# Editing a nanobody against a bacterial transcription regulator

The target is a transcription regulator from *Paucilactobacillus suebicus*.

Target sequence: MNKYSKEITMADQYVNDIFDELSMFISQDGIQDDEKIWAANHVDDPQLKEIIAHLSTTDIKVMVQLAWDDSYHAKQLPSLTGVSQATVSRVLTKLEKYDVAYKYRDTKNNKEVLVRLTDKGRELAVVHTKLDQALLKQAQEVMQKYSRDDLAKFVSMLHDIRQIRAK

Starting nanobody, numbered sequentially along its chain: QVQLQESGGGSVQAGGSLRLSCVASGSIFSRMIFDWYRQAPGKQRELVAGISRKGDTFYGDFVKGRFTISRDNAKNTVYLQMDSLKPEDTAVYYCAAYYRDDSGGLYLYWGHGTQVTVSS

Every structure here is computed, and every binding outcome is inferred from those models rather than measured.

## 1. Proline in place of Leu106

Would proline in place of the binder's Leu106 be worth keeping? No, predicted binding declines. In the starting design, our first baseline, this CDR3 leucine rests against the target's helical Ala125, Val126 and Thr129. The mutant has no reliable pose, perhaps because proline reaches less far and constrains the loop.

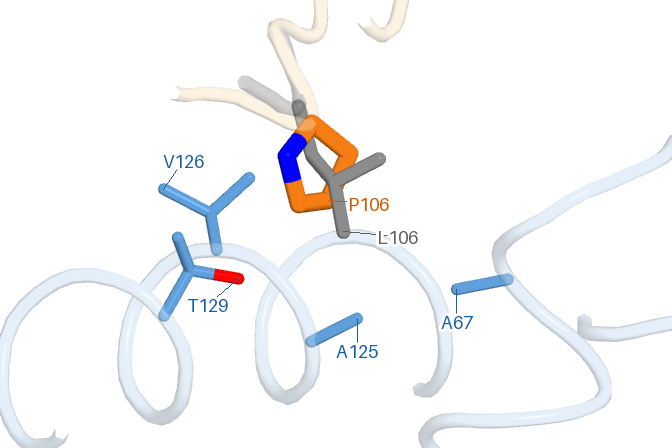
Proline (orange) in place of binder Leu106 (gray), with target Ala125, Val126 and Thr129 in blue. Dashes in these pictures mark polar contacts in a single prediction; some don't hold up in repeat predictions, and the text doesn't count them.

## 2. Tyrosine in place of Gly105

With tyrosine in place of Gly105, does the nanobody bind less or more avidly? Less avidly, by prediction. The CDR3 glycine only grazes target Gln133, and the mutant cannot be placed with confidence. The loop may need glycine's flexibility or small size.

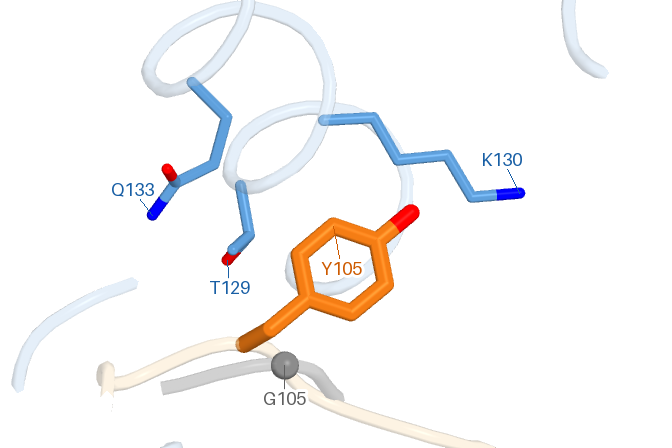
Tyrosine in place of binder Gly105, with target Thr129, Lys130 and Gln133.

## 3. Tyrosine in place of Arg53, arginine in place of Tyr98

What do tyrosine in place of Arg53 and arginine in place of Tyr98 do to the binder's predicted affinity? They lower it. In the baseline, Arg53 of CDR2 forms a salt bridge with target Asp69, while Tyr98 of CDR3 leans on target Arg122. No convincing complex emerges for the mutant. Removing a charge pair could hurt, as could bringing two arginines together, but the effects cannot be separated.

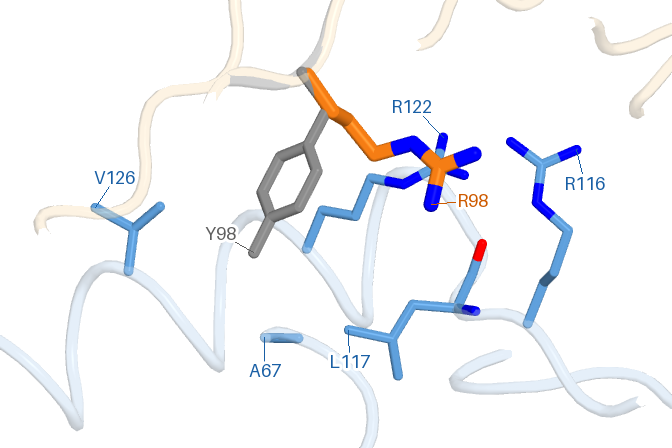
Arginine in place of binder Tyr98, overlaid on the baseline pose, with target Ala67, Arg116 and Arg122.

## 4. Isoleucine in place of Phe58, tyrosine in place of Leu108

With isoleucine in place of Phe58 and tyrosine in place of Leu108, does the binder hold on as well as before? Yes, and it is predicted to hold far better. In CDR2, Ile58 keeps phenylalanine's contacts with the target's strand residues Tyr102, Tyr104 and Arg116. In CDR3, Leu108 meets only target Glu123, whereas the broader tyrosine also covers Asp119 and Arg122. That wider footprint is suggestive, but neither edit can claim the gain alone. Both enter the baseline.

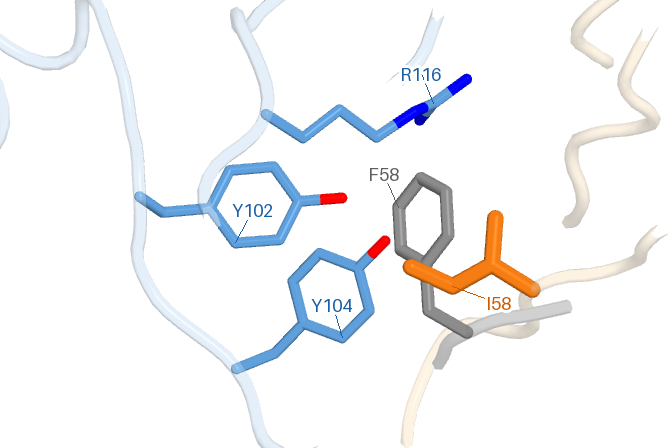
Isoleucine in place of binder Phe58, with target Tyr102, Tyr104 and Arg116.

## 5. Lysine in place of Ile33

Might lysine in place of the binder's Ile33 make binding poorer or better? Far poorer binding is expected. The CDR1 isoleucine touches target Asp70, so a positive charge looks attractive, yet the mutant finds no dependable pose. Lysine may be too long, or be repelled by the target's nearby Arg116 and Arg122.

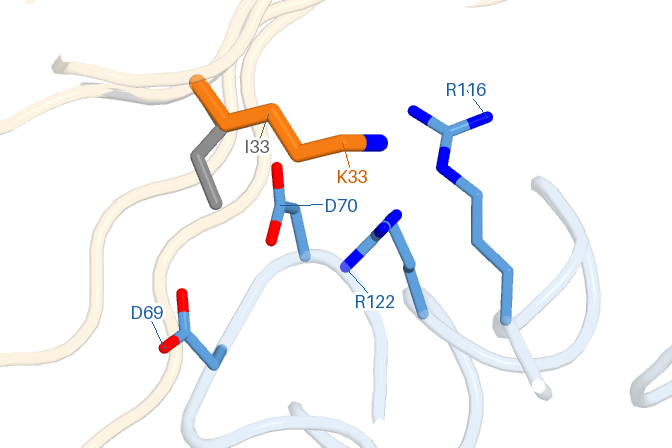
Lysine in place of binder Ile33, overlaid on the baseline pose, with target Asp70, Arg116 and Arg122.

## 6. Isoleucine in place of Leu106

Is isoleucine in place of the binder's Leu106 worth adopting? No, modelled binding declines. Both side chains sit against target Ala125, Val126 and Thr129, so the contacts do not explain the drop. Isoleucine branches closer to the backbone and may fit less comfortably.

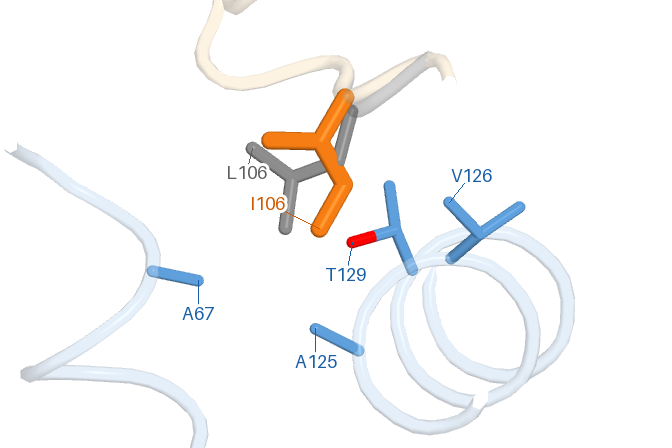
Isoleucine in place of binder Leu106, with target Ala125, Val126 and Thr129.

## 7. Tryptophan in place of Asp35

Does the mutant with tryptophan in place of Asp35 bind less or more avidly than the baseline? Much less avidly, the prediction says. This CDR1 aspartate forms a salt bridge with target Arg116. Tryptophan removes the charge and adds considerable bulk, either of which could explain why the mutant's placement is uncertain.

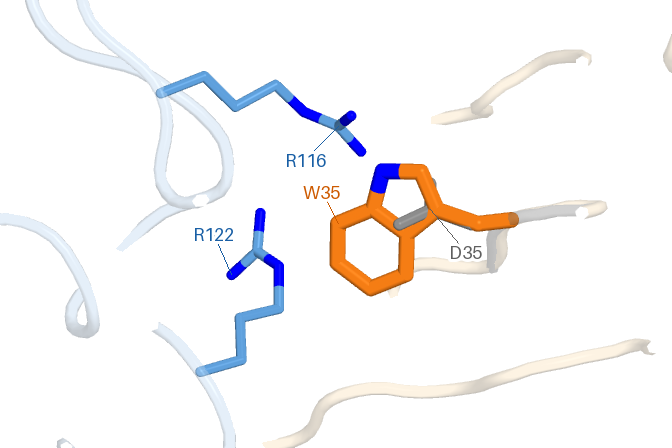
Tryptophan in place of binder Asp35, overlaid on the baseline pose, with target Arg116 and Arg122.

## 8. Serine in place of Ile33

What does serine in place of Ile33 do to the binder's computed affinity? It raises it. Isoleucine merely presses against target Asp70, while serine makes a hydrogen bond to it. Binder Asp35 also picks up a salt bridge with target Arg122. A small hydroxyl-bearing side chain seems to suit this charged patch better than a greasy or long cationic one. Ser33 joins the baseline.

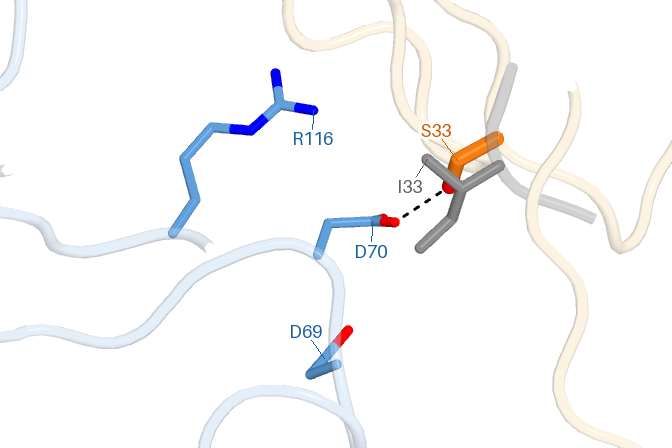
Serine in place of binder Ile33, with target Asp69, Asp70 and Arg116.

## 9. Glycine in place of Leu106

Does the binder keep its grip with glycine in place of Leu106? No, it is predicted to hold on far less well. Glycine has no side chain to lay across target Ala125, Val126 and Thr129, and the model settles on no trustworthy arrangement. Lost hydrophobic contact and a looser loop are both plausible causes.

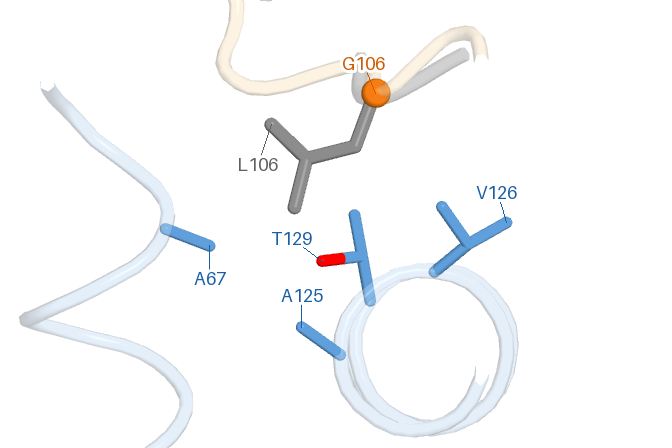
Glycine in place of binder Leu106, with target Ala125, Val126 and Thr129.

## 10. Tyrosine in place of Ile58

Should we expect better or poorer binding with tyrosine in place of the binder's Ile58? Poorer binding is predicted. Tyrosine still touches target Arg116 and adds a hydrogen bond to it, and binder Arg53 gains a backbone hydrogen bond with target Asp70. However, isoleucine's contacts with target Tyr102 and Tyr104 disappear. That packing appears to be worth more than the new bonds.

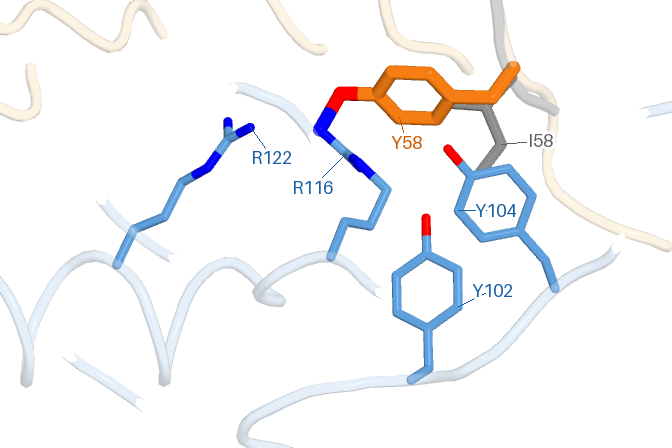
Tyrosine in place of binder Ile58, with target Tyr102, Tyr104 and Arg116.

## 11. Alanine in place of Tyr98

Would alanine in place of the binder's Tyr98 be an edit to keep? No, predicted binding falls sharply. The baseline tyrosine lies against target Ala67 and Arg122 and hydrogen-bonds to the Ala67 backbone. With alanine there is no reliable pose, possibly because a lone methyl group leaves this space unfilled.

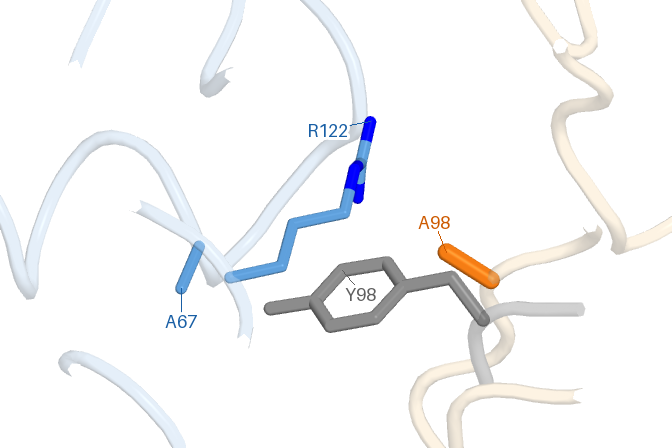
Alanine in place of binder Tyr98, with target Ala67 and Arg122.

## 12. Glutamine in place of Gly50

Is the nanobody less or more avid with glutamine in place of Gly50? Less avid, as modelled. The CDR2 glycine just brushes target Arg116, and glutamine forms a hydrogen bond to it. Meanwhile, binder Asp35 loses its salt bridge with that arginine, and binder Ile58 loses contact with target Tyr102. The new bond seems to displace more valuable interactions.

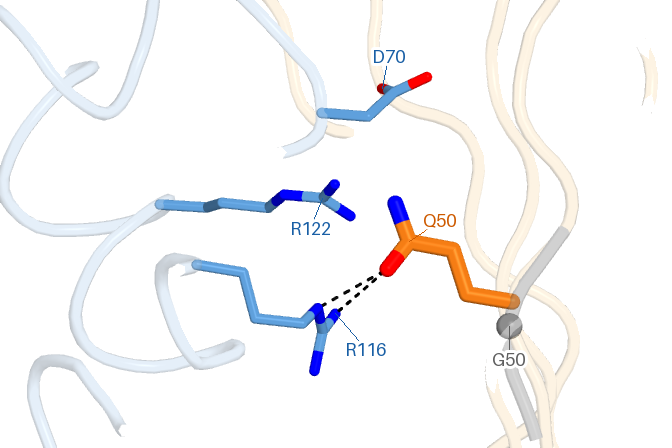
Glutamine in place of binder Gly50, with target Asp70, Arg116 and Arg122.

## 13. Valine in place of Tyr108

How does valine in place of Tyr108 affect the binder's affinity? Predicted affinity drops steeply. The tyrosine spans Asp119, Arg122 and Glu123 on a target helix. Valine is probably too short to cover that surface, and the mutant cannot be confidently positioned.

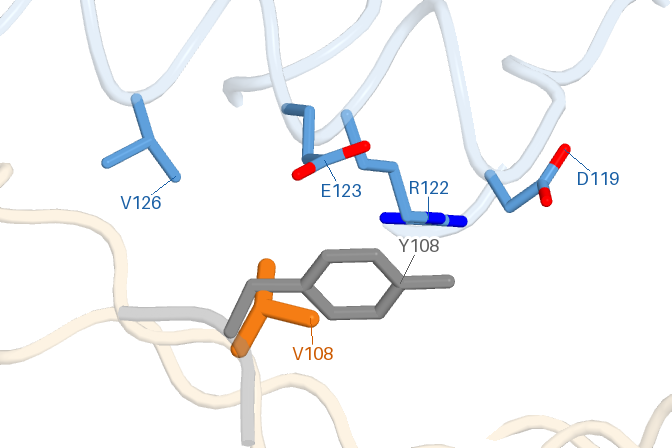
Valine in place of binder Tyr108, with target Asp119, Arg122 and Glu123.

## 14. Arginine in place of Leu106 and Tyr108

With arginine in place of both Leu106 and Tyr108, does the binder hold on as well as before? No, its predicted hold is far weaker. The leucine covers target Ala125, Val126 and Thr129, and the tyrosine covers target Asp119, Arg122 and Glu123. The mutant yields no credible complex. Charge may suit the first, largely nonpolar patch badly, or meet repulsion from Arg122 in the second, but neither edit is isolated.

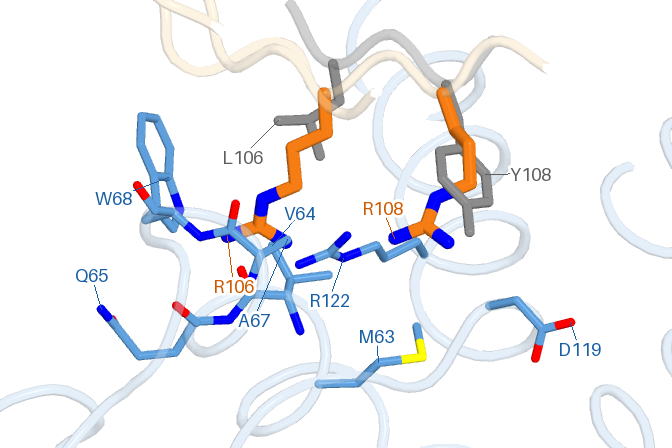
Arginine in place of binder Leu106 and Tyr108, overlaid on the baseline pose, with target Ala67, Trp68, Asp119 and Arg122.

## 15. Histidine in place of Tyr108

Might the mutant with histidine in place of Tyr108 bind better or more poorly? Much poorer binding is expected. Histidine retains contact with target Asp119 and Arg122 but loses Glu123, while binder Arg53 gains a backbone hydrogen bond with target Asp70. A ring alone appears insufficient, and tyrosine's reach may be what matters.

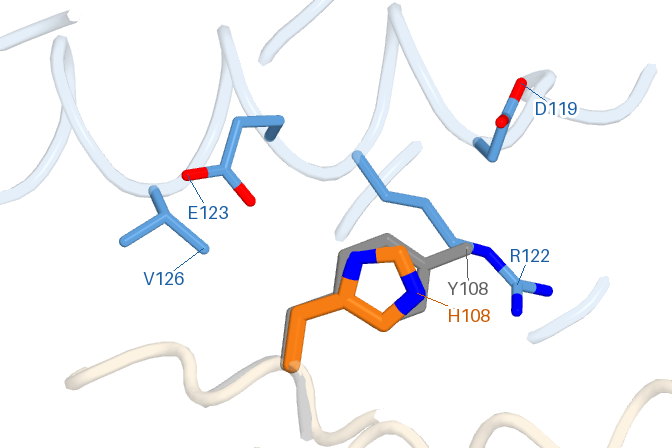
Histidine in place of binder Tyr108, with target Asp119, Arg122 and Glu123.

## 16. Leucine in place of Tyr98

Would leucine in place of the binder's Tyr98 be worth keeping? Yes, predicted binding improves. Leucine stays against target Arg122 but gives up tyrosine's contacts with Ala67. Binder Arg100 shifts its hydrogen bond from the backbone of target Trp68 to that of Ala67, and binder Ser103 gains a backbone hydrogen bond with target Gln133. Leucine may supply the bulk that alanine lacks while letting CDR3 settle differently. Leu98 enters the baseline.

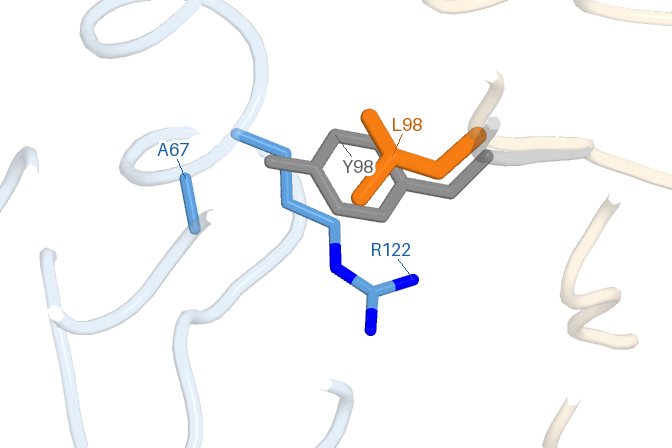
Leucine in place of binder Tyr98, with target Ala67 and Arg122.

## What this target wants from a binder

The best design overall carries Ser33, Ile58, Leu98 and Tyr108. Its interface is modelled with confidence, and it is predicted to bind far better than the starting nanobody.

Final sequence: QVQLQESGGGSVQAGGSLRLSCVASGSIFSRMSFDWYRQAPGKQRELVAGISRKGDTIYGDFVKGRFTISRDNAKNTVYLQMDSLKPEDTAVYYCAALYRDDSGGLYYYWGHGTQVTVSS

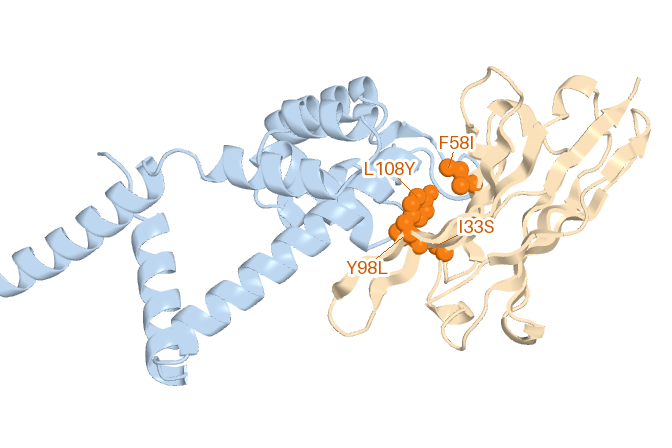
The final complex, with the target pale blue, the binder pale orange and the side chains that differ from the start as orange spheres.

Against the target's helical surface, the predictions favor substantial, uncharged CDR3 side chains: leucine at binder positions 98 and 106, and tyrosine at 108. Shape seems important, since even isoleucine falls short at 106. Against the strands, they favor isoleucine over tyrosine at binder position 58, preserving contact with target Tyr102 and Tyr104.

Around the target's charges, they favor matched polar partners. Binder Ser33 bonds to target Asp70, binder Asp35 pairs with target Arg116 and Arg122, and binder Arg53 pairs with target Asp69. The binder's framework residues Tyr37, Arg45 and Trp110 gather around target Asp119, though no mutant tests them.

The predictions argue against adding positive charge at binder position 33, trimming 98, 106 or 108 to small side chains, and putting large residues in place of Asp35, Gly50 or Gly105. They also disfavor a new hydrogen bond to target Arg116 when it costs the salt bridge or the packing around it.